# Designing a minibinder for a Ruegeria oxidoreductase

The target is an NAD(P)-dependent oxidoreductase from Ruegeria.

Target sequence: MDCLVGYTGFVGGNLVRQHKFSGLFNSSNIDQVAEHDCDMLVVSAVPATMWLANQNPDADRANILGLFERLRHVRADHVALISTIAVYRDPSGGVTEDSDDFETELAYGRHRREFETLIADCFPRHSILRLPALFGHDLKKNFLFDCMNPVPSFLKPEKYDALYTATEAAERHIVEQGFSWDETARMWRCNRAEIAASGTGEHLREICETAGITALAFTHADSMFQFYDLSRLWRDIMTARENGLSFLNLATRPLRAGDIYQSLTGAPFNHREAPQITQDMRSRFSQLWGRQDGYLLGRDDILSGIREFTGINQ

Starting binder: MTEEELEEAMESFRERREEARNEGALRAFLLELSQMLQFIRDDDEEIQEKAEAFLIATFEDVLAELK

Structure prediction before any mutation:
């Protein structure tokens, strides 16, 4: 019996598309997991709520410890824990599974590392899989989402005014229809449903891109992202189990944000006002994926997967 | 997250924003905001939209101050 905890989350939802689990659990029924003998237990229930964790560290830790208490008595032949690159203090330096240079200050990474330790100590047969940046079904955030959805979700008044002014008079009605003033946020909010209903989404996208006022404002062009395709996850979990890997960095080759954007759109992306983020964890096990460079997947395969996922210029 | 948790997180950010008094502190805060904008996700669409709007506004305010 293969069991999944966290099937309603982003990662868990992608796993149910890849493998038929006999038991599906979330916060509403998690106590029922202990009623079963699991062959594989996949734990994907740790929330990916970095800002909540870092702003409310005591609440985040209590939640994680509470989750562990619900899981500690479960009978499983193997436990796979979905973890994160954020456990590393410096994810930019080529760290491998051998590194013990973990995050000790920011609560998100510190608490997820604590959870890794609890799982590893409690379940002798385990695989802990550290994910980098992600794409997959129901993607709602990150640079790749912004490439797919360049119309800003929210605009401050001065940005809306700039967009309006930069728009040709004959087309300004598209901007007016595309955004509504949100009194609570004190910002202009994108009218996604109205744009879909009127069929003006592509036109509004072109207006935003021409004005240089897009959702991409938050990403530095020289940022290096390790994008992992969640459609690979069940297979990679099984590879880790079959090879006895206790820890695995799901390390894809880092790609420059500007190069990703150009590959998808044919256009340059040169924004450098945002902070630069660099992800470069590596895996000592890359040979299991046929590679010697510390990465499970290379540039061309990553870009091919991104193009297939996004459908941009296909 | 609950709406109460979101409100507490936003207030904590506002306090930290007010405490960032020099360029180095503002750049560190901007980096944290950029990372959060890459990874913020909540299954409740109303919570997600409120969090996103807040983070976007805060990011742009800090960036404007650095200019």

All structures and outcomes here are computed, and none is confirmed by experiment.

## The binder's helical faces

Problem: Would you expect M10V, F54R and L55W together to loosen the binder's hold?

Solution: Yes, the predicted hold loosens. All three original side chains lie against target Trp51. Val10 only grazes it, Arg54 finds no lasting partner, and Trp55 moves to target Phe218. Binder Ser34 and Gln38 also lose hydrogen bonds. Stripping hydrophobic cover from Trp51 plausibly contributes.

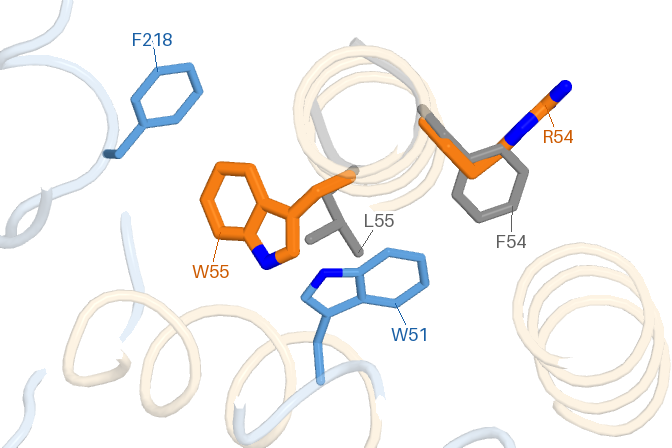
L55W and F54R near target Trp51 and Phe218, with old side chains gray, new ones orange and target residues blue. Dashes in these pictures mark polar contacts in a single prediction; the text follows the consensus of the predictions, so the two can differ.

Problem: How does L63Y affect recognition of the target?

Solution: Predicted recognition suffers. Leucine and tyrosine both rest against target Glu273, so the contacts do not explain the loss.

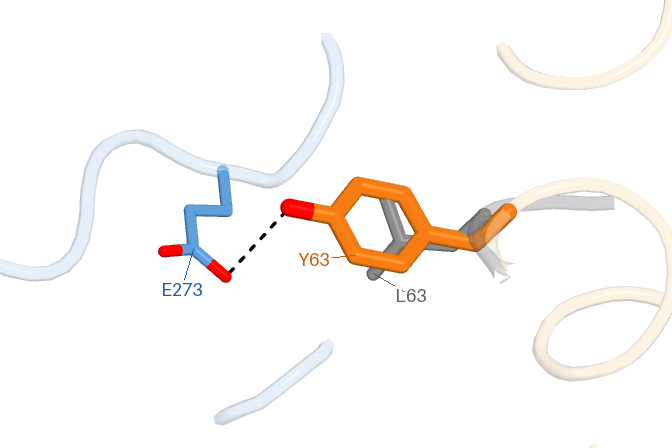
L63Y beside target Glu273.

Problem: Does the Q48R variant bind more tightly than the parent sequence?

Solution: No, it is predicted to bind far less tightly. Binder Gln48 has no stable target contact, yet the variant cannot be placed reliably. Repulsion from nearby target Lys140 is one possible cause.

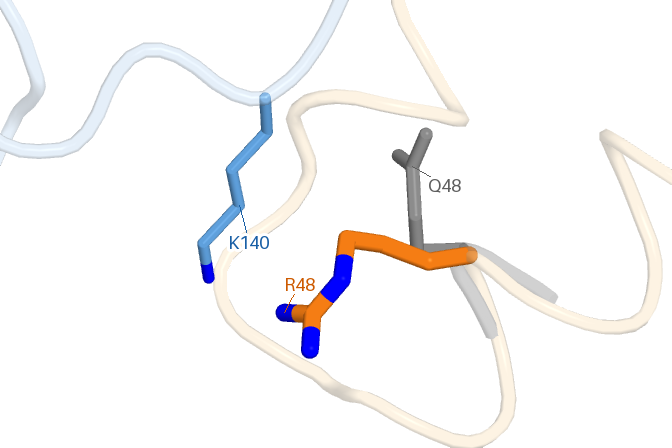
Q48R overlaid on the parent's pose, near target Lys140.

Problem: Would you expect S12Q, F13Y, E32Q and A57V to weaken the hold?

Solution: Yes, the modelled hold weakens. Binder Gln12 hydrogen-bonds to the backbone of target Gln55, whereas Ser12 reaches its side chain, and binder position 32 loses its bond to that residue. Binder Tyr13 and Val57 keep their predecessors' partners. Altered bonding around Gln55 may matter, but no mutation is isolated.

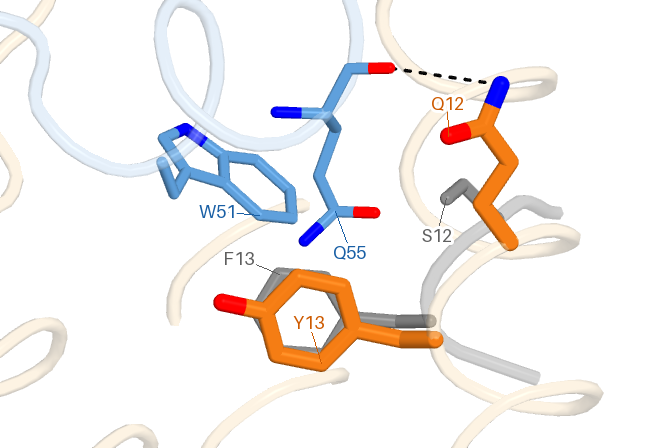
F13Y and S12Q with target Trp51 and Gln55.

## The loop after helix 2 and the surrounding helices

Problem: What does I40L do to recognition?

Solution: Predicted recognition suffers badly. Binder Ile40 touches target Trp51 and Lys141, while the leucine variant has no dependable placement. The side chains are equal in size, so isoleucine's branching near the backbone may help shape the loop.

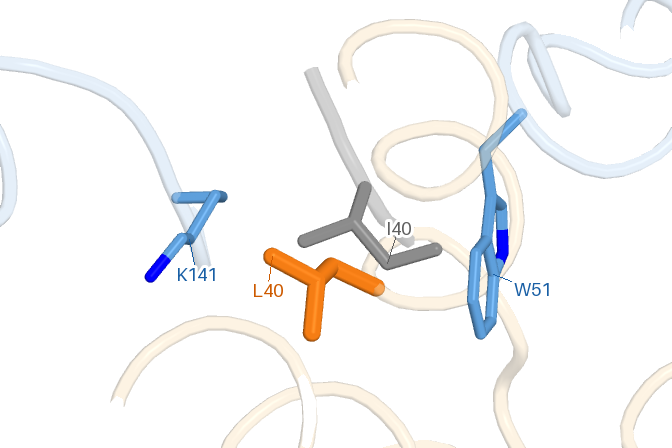
I40L overlaid on the parent's pose, with target Trp51 and Lys141.

Problem: Does the E8V variant bind more tightly than the parent sequence?

Solution: No, predicted binding is about as tight, and the parent stays. Binder Glu8 only brushes target Asn56, and valine makes no lasting contact, so little seems at stake. Binder Ile40 loses its contact with target Lys141 without evident cost.

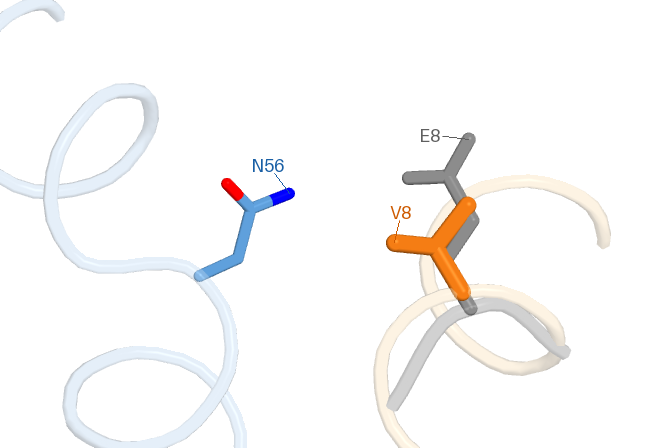
E8V near target Asn56.

Problem: Would you expect F39T to loosen the hold?

Solution: No, the predicted hold tightens greatly, and this variant becomes the parent sequence. At the end of binder helix 2, Phe39 leans on target Met50, whereas Thr39 hydrogen-bonds through its backbone to target Lys141. Binder Arg41 also settles against Lys141, which loses its contact with binder Ile40 and its salt bridge with binder Glu52. The adjoining loop may seat better in this sequence context.

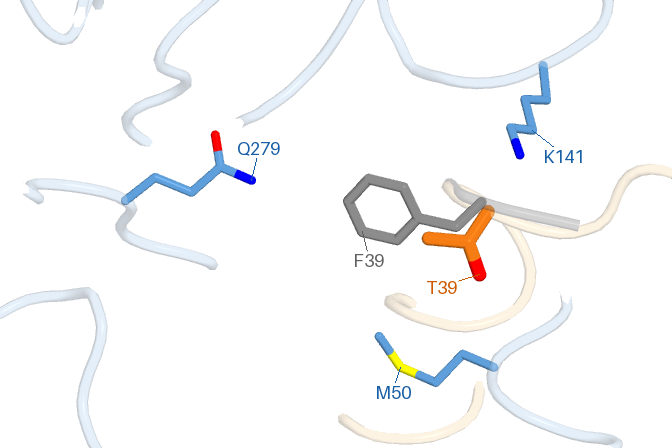
F39T with target Met50, Lys141 and Gln279.

Problem: How does recognition respond to L37T, F54R, L55W and I56V?

Solution: Predicted recognition falls sharply. Binder position 37 leaves target Phe218, positions 54 and 55 leave target Trp51, and position 56 trades target Phe154 for Met187. Binder Ser34 and Gln38 each lose a hydrogen bond. New bonds from helix 1, and binder Trp55 reaching Phe218, apparently cannot compensate.

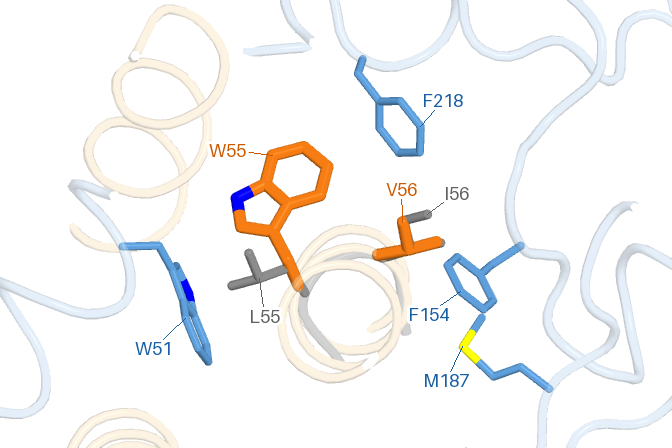
I56V and L55W among target Trp51, Phe154, Met187 and Phe218.

Problem: Does the R41Q variant bind more tightly than the parent sequence?

Solution: No, computed binding is about the same, so Arg41 stays. Glutamine keeps touching target Lys140 and Lys141 but gives up target Phe10 and the salt bridge and hydrogen bond to target Asp138. Removing a positive charge beside Lys140 may offset those losses.

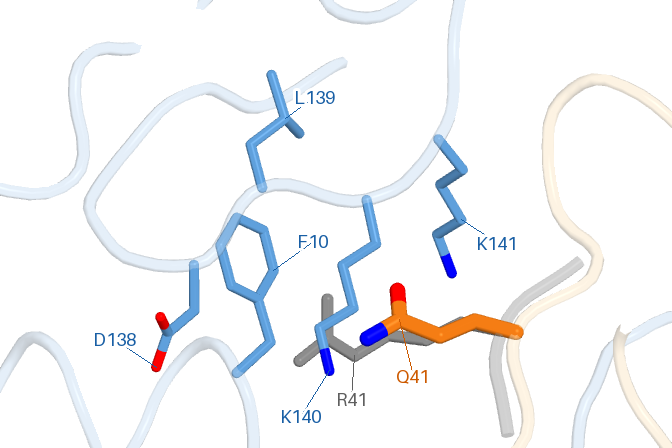
R41Q with target Phe10, Asp138, Lys140 and Lys141.

## Around target Trp51, Gln55 and Pro275

Problem: Would you expect L6E, S12D and L30V to weaken the hold?

Solution: Yes, the predicted hold is far weaker. In the parent, Leu6 covers target Trp51, Ser12 bonds to target Gln55, and Leu30 meets target Pro275. The variant has no trustworthy bound arrangement. Charging one hydrophobic contact and shortening another could both hurt, though their effects cannot be separated from S12D.

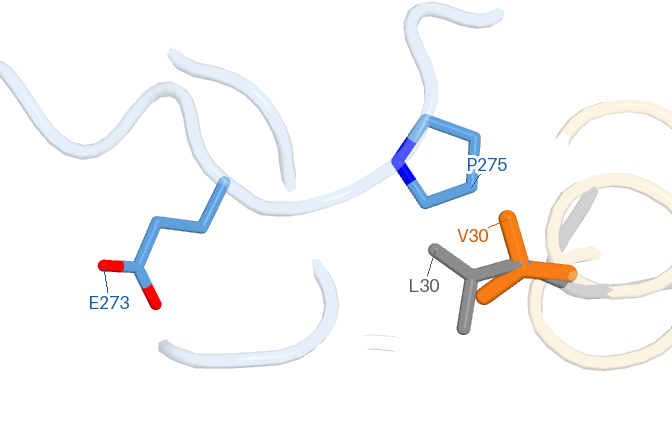
L30V near target Glu273 and Pro275.

Problem: What is the effect of L30V, Q38Y, E52D and L63K on recognition?

Solution: Modelled recognition is much poorer, and the variant's placement is uncertain. In the parent, Leu30 and Leu63 touch target Pro275 and Glu273, while Glu52 makes only glancing contacts. Binder Gln38 hydrogen-bonds to target Thr219 and the Phe143 backbone. A bulky tyrosine probably cannot reproduce that amide's bonds, although L30V, shared with the previous variant, is also suspect.

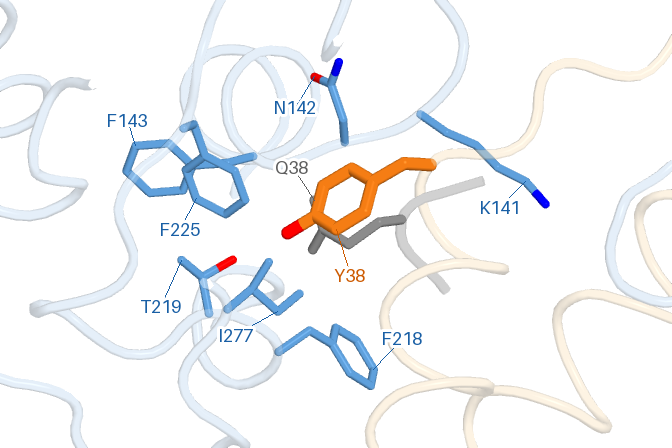
Q38Y among target Asn142, Phe143, Thr219 and Phe225.

Problem: Does the variant with F13M, M36D, A51S and F59Y bind more tightly than the parent sequence?

Solution: Yes, it is predicted to bind more tightly and becomes the parent. Binder Met13 and Ser51 gain packing against target Trp51, and binder Asp36 adds a hydrogen bond to its backbone. Binder Tyr59 keeps target Phe218 and Pro275 but loses Ala274. Elsewhere, binder Ser12 and Glu32 gain contacts with target Gln55, while binder Ser34 loses a hydrogen bond. Fuller engagement of Trp51 and Gln55 may explain the combined gain.

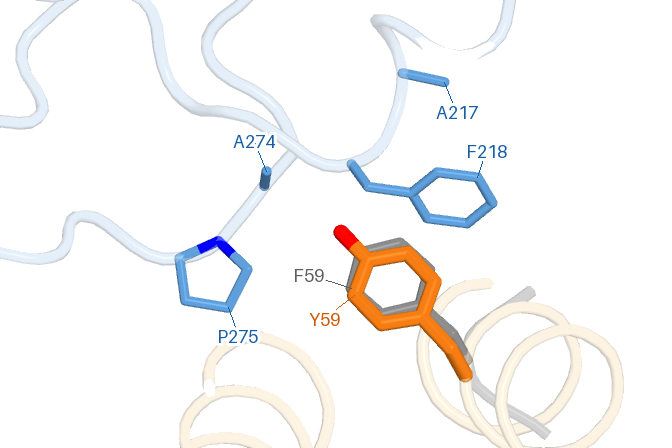
F59Y with target Ala217, Phe218, Ala274 and Pro275.

## The binder's loop and the patch around target Phe154 and Phe218

Problem: Would you expect T39F, R41F and A53I to loosen the hold?

Solution: No, the predicted hold is essentially unchanged, and the parent stays. Binder Phe39 adds a backbone hydrogen bond with target Met50. Binder Phe41 exchanges arginine's charged partners for target Ala48 and Leu139 while keeping Phe10, and binder Ile53 adds target Ala185. These contacts may offset the expected cost of undoing F39T.

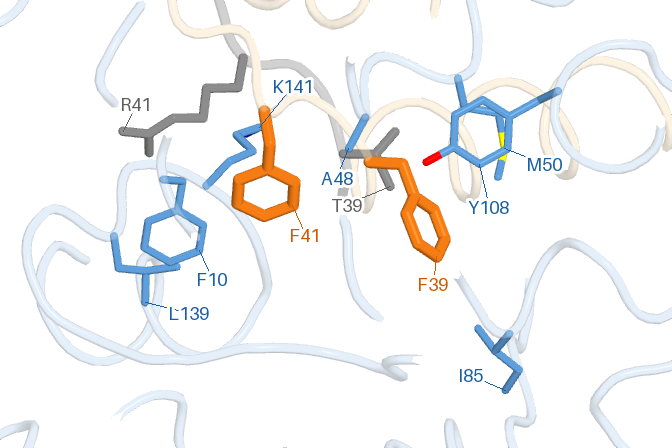
R41F and T39F with target Phe10, Ala48, Met50 and Leu139.

Problem: How do L37M, S51I and I56L affect recognition?

Solution: Computed recognition drops steeply. All three positions keep their target partners: Phe218 for 37, Trp51 for 51, and Phe154, Met187 and Phe218 for 56. Only binder Glu52's hydrogen bond to target Ser153 disappears. The contacts hardly explain so large a loss, which may reflect side-chain shape.

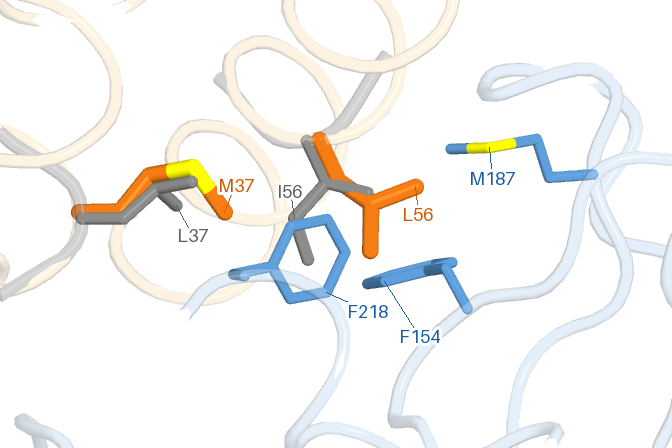
I56L and L37M with target Phe154, Met187 and Phe218.

Problem: Does the variant with L30F, R41E, A57K and Y59A bind more tightly than the parent sequence?

Solution: No, it is predicted to bind less tightly. Binder Phe30 and Lys57 gain packing, and Glu41 forms a salt bridge with target Lys141 but leaves target Phe10 and Asp138. Binder Ala59 no longer reaches target Pro275, and binder Glu60 loses its salt bridge with target Lys159. These losses appear to outweigh the additions.

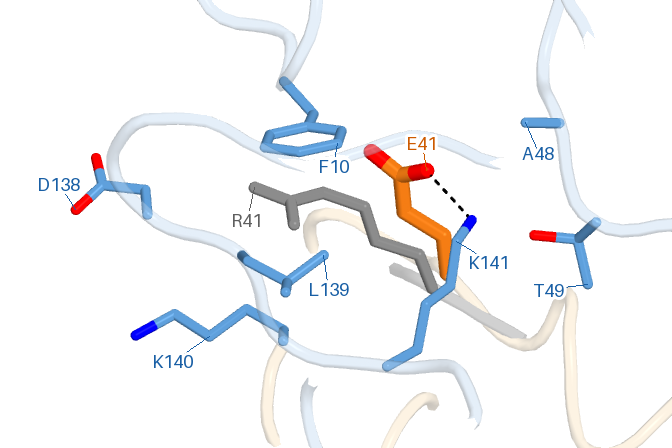
R41E with target Phe10, Thr49, Asp138 and Lys141.

Problem: Would you expect E32Q, R41Q and A57S to weaken the hold?

Solution: No, the predicted hold tightens, and all three mutations are kept. Binder Gln41 hydrogen-bonds to the backbones of target Asp138 and Lys140, and binder Asp42 and Gln48 now engage Lys140 too. Binder Ser57 adds a hydrogen bond to target Lys156, while binder Gln32 and Asp36 lose theirs to target Gln55 and Trp51. Neutral polar groups may suit these lysines, but R41Q alone makes little difference in an earlier parent, so the credit belongs to the combination.

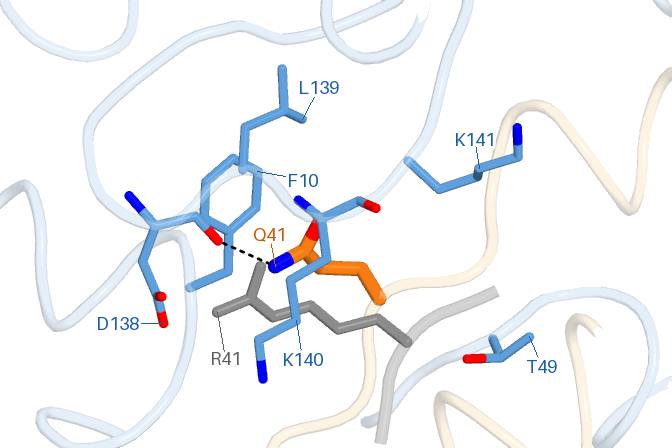
R41Q with target Phe10, Thr49, Asp138 and Lys140.

## The whole interface

The best design carries F13M, E32Q, M36D, F39T, R41Q, A51S, A57S and F59Y, and is predicted to bind far more tightly than the start.

Final binder: MTEEELEEAMESMRERREEARNEGALRAFLLQLSQDLQTIQDDDEEIQEKSEAFLISTYEDVLAELK

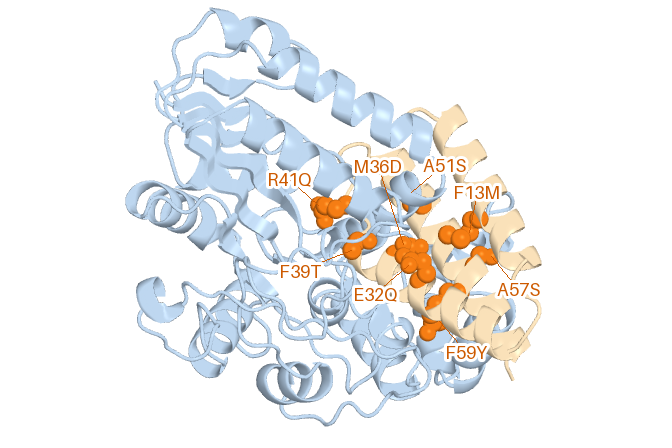
The final complex, with the target pale blue, the binder pale orange and mutated side chains as orange spheres.

The predictions favor hydrophobic cover on two target patches. Binder Leu6, Phe54 and Leu55 surround target Trp51, with the small, polar Ser51 adding a hydrogen bond. Binder Leu30, Leu37, Ile56 and an aromatic residue at 59 cover the surface formed by target Phe154, Phe218 and Pro275.

The favored polar contacts pair binder Ser12 and Arg16 with target Gln55, binder Gln38 with target Phe143 and Thr219, and the binder's acidic Glu52, Glu60 and Asp61 with target lysines. Around the binder's loop, the predictions prefer isoleucine at 40 and threonine at 39, the only improvement traced to a single mutation. Position 41 is more tolerant, with glutamine in the best combination.

The predictions disfavor Leu40, Arg48 and Tyr63 in the binder, each tested alone. They also disfavor combinations that uncover target Trp51 or reshape the side chains against target Phe218, even when the mutations look conservative.